Side-chain edits in a minibinder against an anti-sigma factor antagonist

The target is an anti-sigma factor antagonist from the Terrabacteria group: MEITVNPVGEQAAVVQLRGRLDLLVANDVKQRLVKAVNEGFRLLVIDMSEVSFVDSSGLGALIGGLKAARLAGGDLRLAQPGAQALAMLELTTLNRVLRPFPNVTEALQASL

The starting binder is a 70-residue minibinder: SNPRQAEIARLKKKLKPIKKKAAVHQKKVRKFVRTDTSPKSLREFAEAMKQLLKLAPQHNPIKIRLKELQ

Backbone model:
């Protein structure tokens, strides 16, 4: 799993994830998301276009980041989740809080 | 009712027990979203998500078909 954080303006960042978002990396991903919020990026857009697999631990990490972002008055949004990730979000009803978007631009521009 | 409405009703009836099984685990997922993360709450969340994934093969085709009919 590779994690790249790209600032967009002063209060937003695009977090690109590459590989499998699973138990092996979930804690590291969560810690990096929380760190980004603490650095002042209250809006996080998770670019999932290169995420090949997501399990329950991976979704848990994203929820942890969401909680941190919302506590700071912001949000965490998903861009380009694959079919497997989207099915997980829908079955769990997490798509209502981890909002999926077709691309990074729309995720950045959506209202709260 | 007509054949389209009869098929919708049949699929909703088939989905009902699956939704009941899913609801138990969805409740645990919603609890995790609302609470501070602990090792115990994370394990409960992971188990609930695992159980939900086991329901996906039955659940998802029915939802897709209902979306096509409605």
């Amino acid at each position: 799993m590779e994690i790249t954080v790209n600032p967009v303006g002063e209060q937003a960042a695009v977090v690109q994830l590459r590989g499998r978002l699973d138990l092996l990396v979930a804690n590291d991903v969560k810690q990096r998301l929380v760190k980004a919020v603490n650095e002042g990026f209250r809006l996080l857009v998770i670019d999932m276009s290169e995420v090949s697999f997501v399990d329950s631990s991976g979704l848990g990490a994203l929820i942890g980041g969401l909680k941190a972002a919302r506590l700071a008055g912001g949000d965490l949004r998903l861009a380009q989740p694959g079919a497997q990730a989207l099915a997980m979000l829908e079955l769990t009803t997490l798509n209502r809080v981890l909002r999926p978007f077709p691309n990074v631009t729309e995720a950045l521009q959506a209202s709260l | 009712s007509n054949p389209r409405q009869a098929e919708i009703a049949r699929l909703k009836k088939k989905l009902k027990p699956i939704k009941k099984k899913a609801a138990v685990h969805q409740k645990k997922v919603r609890k995790f979203v609302r609470t501070d993360t602990s090792p115990k709450s994370l394990r409960e969340f992971a188990e609930a998500m695992k159980q939900l994934l086991k329901l996906a093969p039955q659940h998802n085709p029915i939802k897709i078909r209902l979306k096509e009919l409605q």

The site is mostly helical, covering the target from Asp55 to Arg70 and from Ala83 to Val97. Two binder helices and their connecting loop lie against it. All structures and binding effects here are model predictions, not experimental findings. Each step is made on, and compared with, the working design, meaning the best variant so far.

Step 1 is M49A, and predicted affinity is lower. Met49, in the binder's second helix, reaches target Ser56, Leu59 and Thr92, whereas alanine reaches only Ser56. A long side chain seems necessary to span this patch, and Met49 stays.

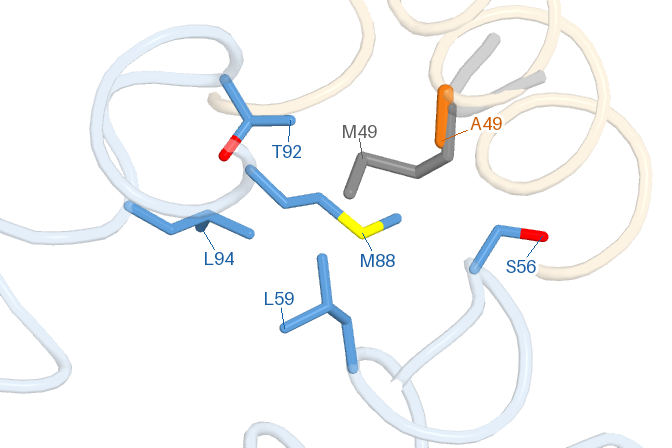
M49A, with the old side chain gray, the new one orange, and target Ser56, Leu59, Met88, Thr92 and Leu94 blue. Dashes in these pictures mark polar contacts in a single prediction; a bond that most other predictions lack is treated as absent in the text.

Step 2, L52E, scores far below the working design. Binder Leu52, on the same helix, rests against target Leu91 and Thr92. The variant cannot be placed reliably, so its contacts are unknown, but burying a charge against that largely nonpolar surface is probably costly.

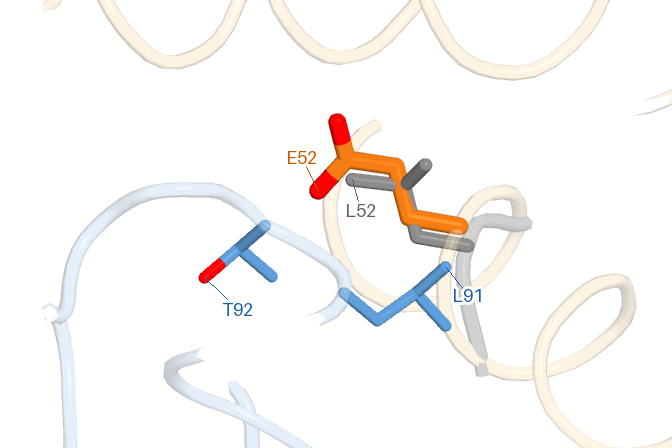
L52E laid onto the earlier design's pose, beside target Leu91 and Thr92.

With M49G in step 3, the modelled interaction gets weaker. Glycine only grazes target Ser56 and gives up Leu59 and Thr92, although binder Gln26 now meets that threonine. As with alanine, the likely problem is unfilled space.

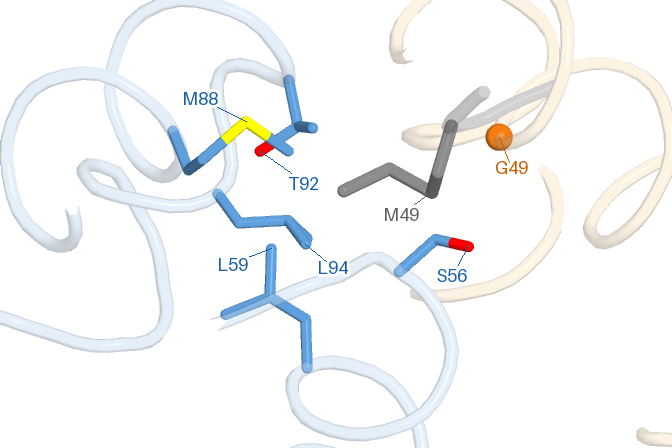
M49G among target Ser56, Leu59, Met88, Thr92 and Leu94.

Step 4 combines D36P and K67R and is predicted to be beneficial. Binder loop residue 36 hardly meets the target as either aspartate or proline. In the second helix, binder Lys67 has no steady partner, while Arg67 lies against target Leu86 and forms a salt bridge with Glu90, which binder Lys63 also now touches. The arginine is the more visible explanation, but proline could stiffen the loop, and the effects are not separated. Both edits enter the working design.

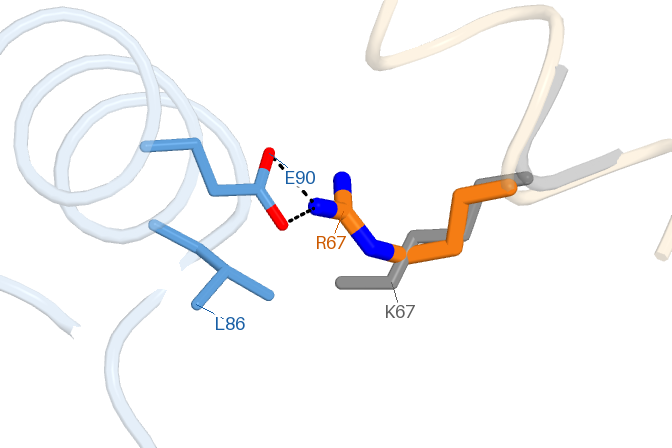
K67R near target Leu86 and Glu90, with the old binder laid onto the new pose.

Step 5 pairs M49Q with L53V, and predicted affinity is much lower. Binder residue 49 still meets target Ser56 and Thr92, and residue 53 still meets target Met88. Elsewhere, the losses include binder Arg30's hydrogen bond to target Thr93 and binder Asn60's contact with target Ala87. A polar amide or a shorter, branched valine may fit poorly, but neither can be blamed alone.

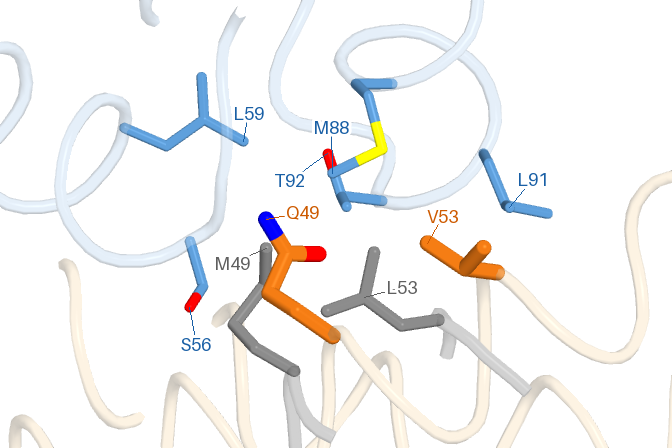
M49Q and L53V with target Ser56, Leu59, Met88, Leu91 and Thr92.

F45P, step 6, is computed to be unfavorable. The ring of binder Phe45 covers target Gly60 and Ile63, while proline makes no lasting contact, and several other contacts rearrange. Proline also lacks the backbone NH that a helix uses, so distortion of the second helix may add to the lost packing.

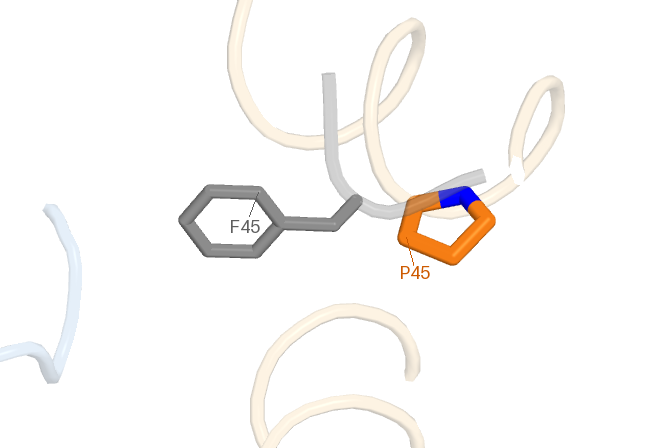
F45P, with the old binder laid onto the new pose and no target residue near enough to draw.

In step 7, V33M and N60K together make the modelled interaction much weaker. Binder residue 33, in the first helix, touches target Ile63 and Val97 either way. In the second helix, Lys60 loses the contact Asn60 makes with target Ala87. Binder Gln26 also loses its hydrogen bond to the target Leu91 backbone. New contacts around target Gly60 and Gly64 suggest that the binder shifts, which either edit could cause.

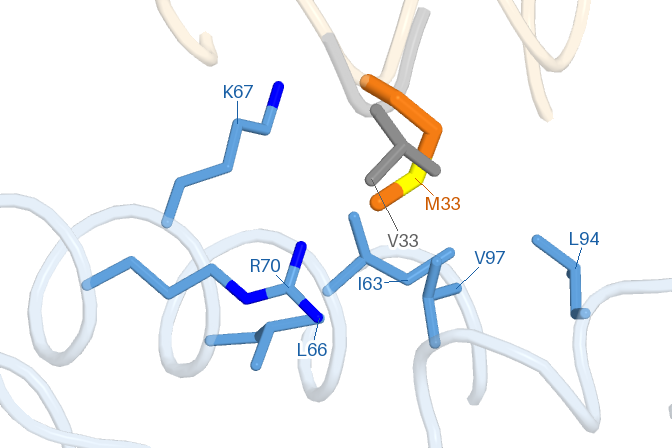
V33M surrounded by target residues including Ile63, Leu94 and Val97.

Step 8 is K63V, which scores above the working design. Binder Lys63, in the second helix, lies against target Glu90, while valine meets Ala87 instead. A compact nonpolar group plausibly suits that alanine's methyl better than a long, flexible lysine does. The edit is kept.

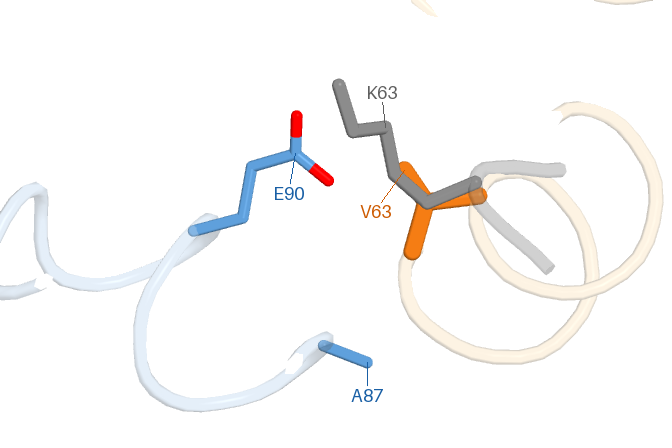
K63V beside target Ala87 and Glu90.

Step 9, F32K, is predicted to be deleterious. This first-helix position keeps its backbone hydrogen bond to target Lys67 but no longer touches Ile63. Binder Phe45 also leaves that isoleucine, and binder Thr37 loses its hydrogen bond to target Lys67. Placing a positive charge beside the target's lysine may unsettle this corner.

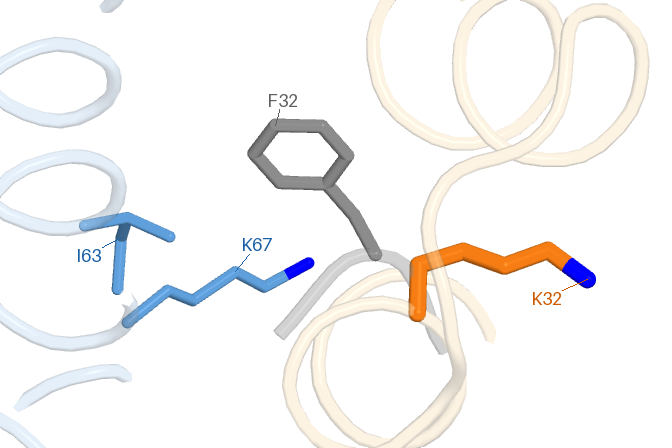
F32K beside target Ile63 and Lys67.

V33S in step 10 leaves predicted affinity about the same. Binder Val33 sits against target Ile63 and Val97, whereas serine only brushes these and their neighbors. That packing apparently contributes little, and the working design keeps valine.

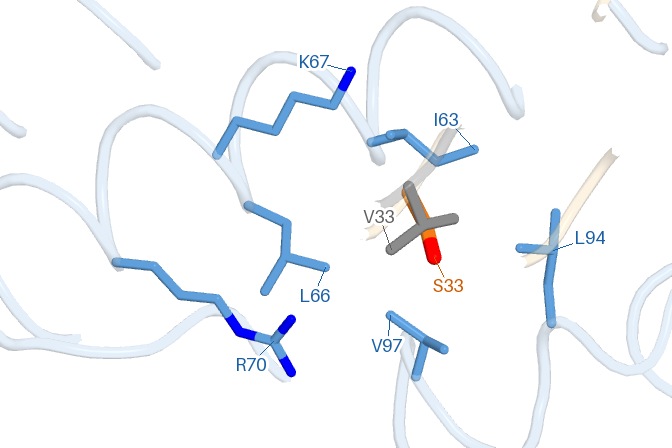
V33S with target residues including Ile63, Lys67, Leu94 and Val97.

Step 11 is L53Q, and predicted affinity is much higher. Binder Leu53 touches target Met88, while glutamine lies against Asp55 and Ser56 and hydrogen-bonds to the Ser56 backbone. Nearby, binder Met49 gains contact with target Leu59 and Leu94. The amide probably satisfies a polar edge of the site that leucine cannot, and may help seat the methionine. Gln53 is carried forward.

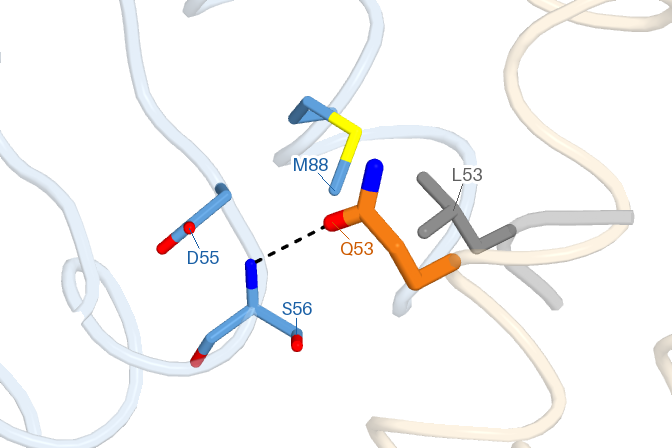
L53Q with target Asp55, Ser56 and Met88.

Step 12, K50Y, is predicted to be neutral and is not adopted. Lysine and tyrosine both just skim target Ser56 from the binder's second helix, so the ring seems to find little extra surface to cover.

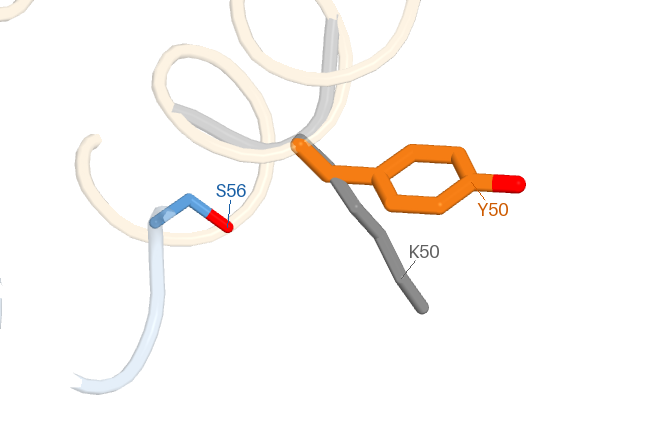
K50Y near target Ser56.

V29F, step 13, is computed to be strongly unfavorable. Binder Val29, in the first helix, meets target Leu94, and phenylalanine reaches Thr92 as well. However, binder Met49 loses target Leu94, binder Ile64 loses target Ala87, and binder Arg67 loses a hydrogen bond to the target Leu86 backbone. The ring probably crowds a space sized for valine, gaining local contact at the expense of the wider fit.

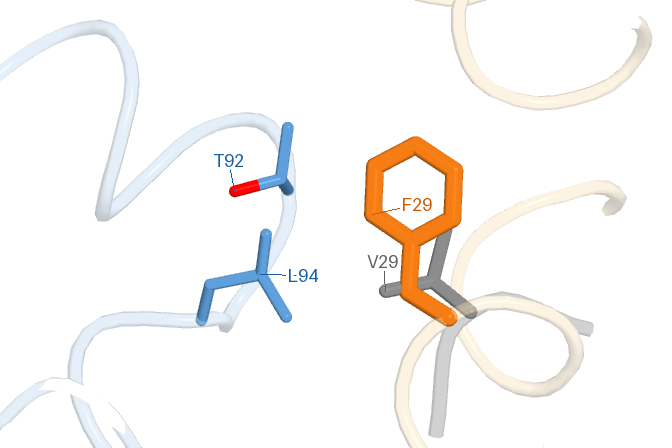
V29F beside target Thr92 and Leu94.

With Q53R in step 14, the modelled interaction gets far weaker. Arginine gives up the glutamine's contact with target Asp55 and its hydrogen bond to the Ser56 backbone, leaving only a faint touch on Ser56. Despite the nearby aspartate, no salt bridge appears. The amide's length and geometry seem to matter more here than complementary charge.

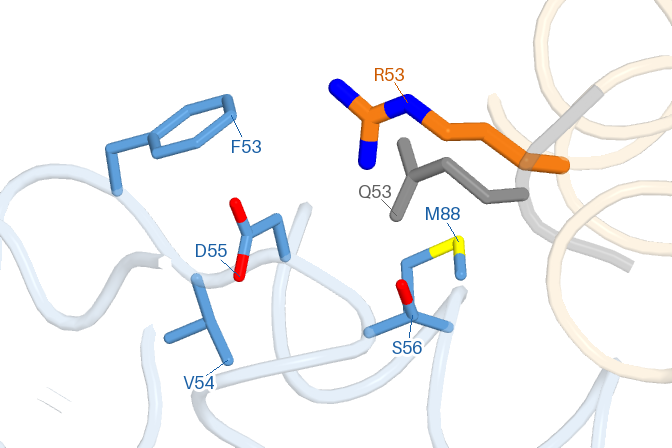
Q53R with target Phe53, Val54, Asp55, Ser56 and Met88.

Step 15, F32L, scores level with the working design, so Phe32 stays. Leucine keeps the backbone hydrogen bond to target Lys67 but loses the ring's packing against Ile63 and Lys67. Since F32K also loses Ile63, its penalty more likely reflects lysine's charge or polarity than the missing ring.

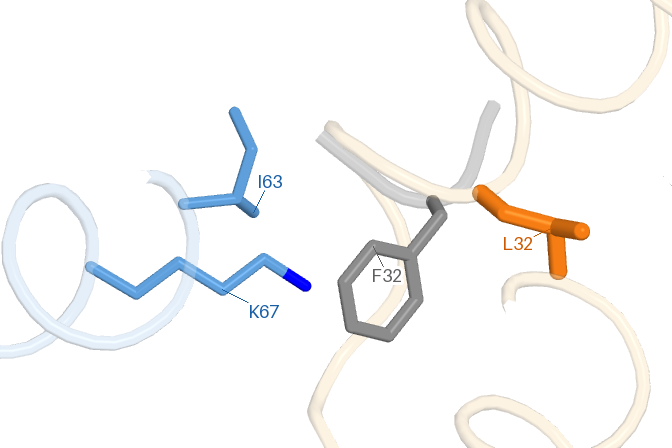
F32L beside target Ile63 and Lys67.

Step 16 is H59W, and predicted affinity is essentially unchanged. Binder His59, in the second helix, touches target Leu91. Tryptophan extends to Ala87 and Glu90 and hydrogen-bonds to the Ala87 backbone. Meanwhile, binder Val63, Ile64 and Arg67 give up interactions with that same stretch, which may cancel the gain. Histidine is retained.

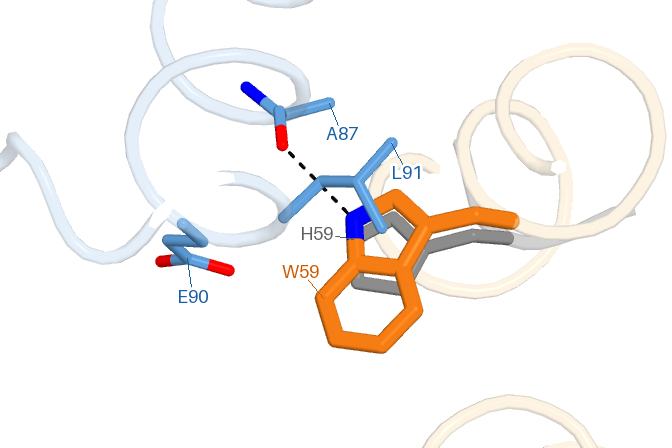
H59W with target Ala87, Glu90 and Leu91.

H59F in step 17 is also computed to be neutral and is not kept. Phenylalanine preserves the contact with target Leu91 and adds Glu90, suggesting that several kinds of ring serve about equally here.

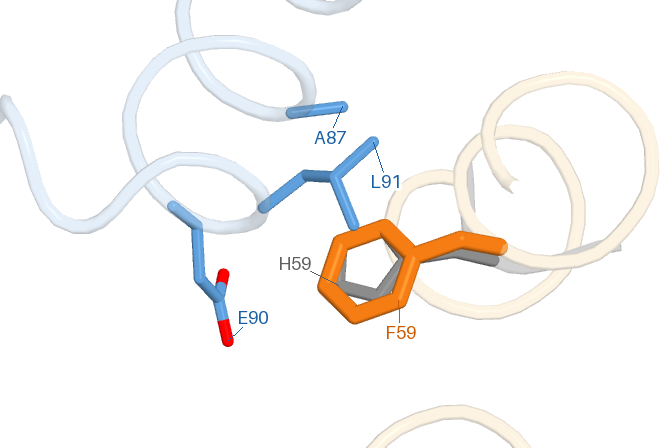
H59F with target Ala87, Glu90 and Leu91.

Step 18, A9K, scores about the same as the working design and is left out. Neither residue at this early position in the binder's first helix makes steady contact with the target, which fits the lack of effect.

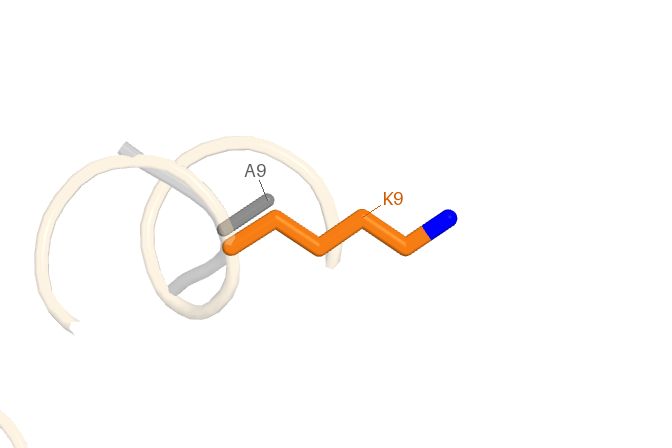
A9K, with no target residue near enough to draw.

The best design overall comes from step 11 and carries D36P, L53Q, K63V and K67R. Its predicted affinity is far higher than the start's, and its interface is modelled with confidence: SNPRQAEIARLKKKLKPIKKKAAVHQKKVRKFVRTPTSPKSLREFAEAMKQLQKLAPQHNPIVIRLRELQ

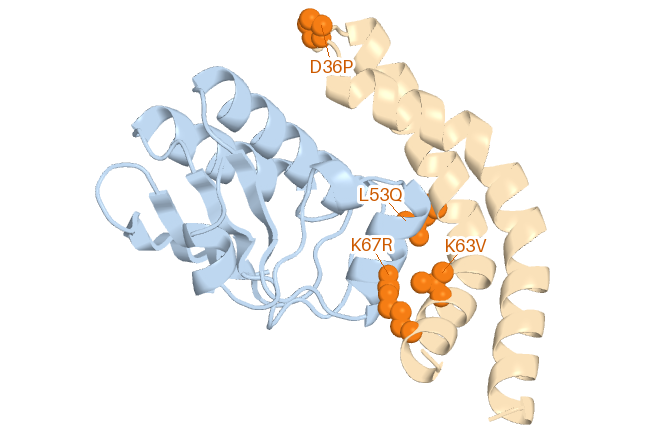
The final complex, with the target pale blue, the binder pale orange, and side chains that differ from the start as orange spheres.

Against this target, the predictions favor a nonpolar center with polar anchors around it. In the center, binder Phe45 covers target Gly60 and Ile63, the long Met49 spans target Ser56, Leu59, Thr92 and Leu94, Leu52 meets target Leu91 and Thr92, and a small Val29 fits against target Leu94. Around them, binder Gln53 bonds to the target Ser56 backbone, Gln26 bonds to the target Leu91 backbone, and binder residues 32, 35 and 37 hold target Lys67. Near target Ala87 and Glu90, the predictions favor valine at binder position 63 and arginine at 67, though the arginine is only tested together with Pro36.

They disfavor shortening binder residue 49, a bulky ring at 29, proline at 45, and the charged residues tried at 32, 52 and 53, as well as the pairs M49Q with L53V and V33M with N60K. Binder positions 9, 50 and 59 accept the replacements tried, as do 32 with leucine and 33 with serine, but with no predicted gain.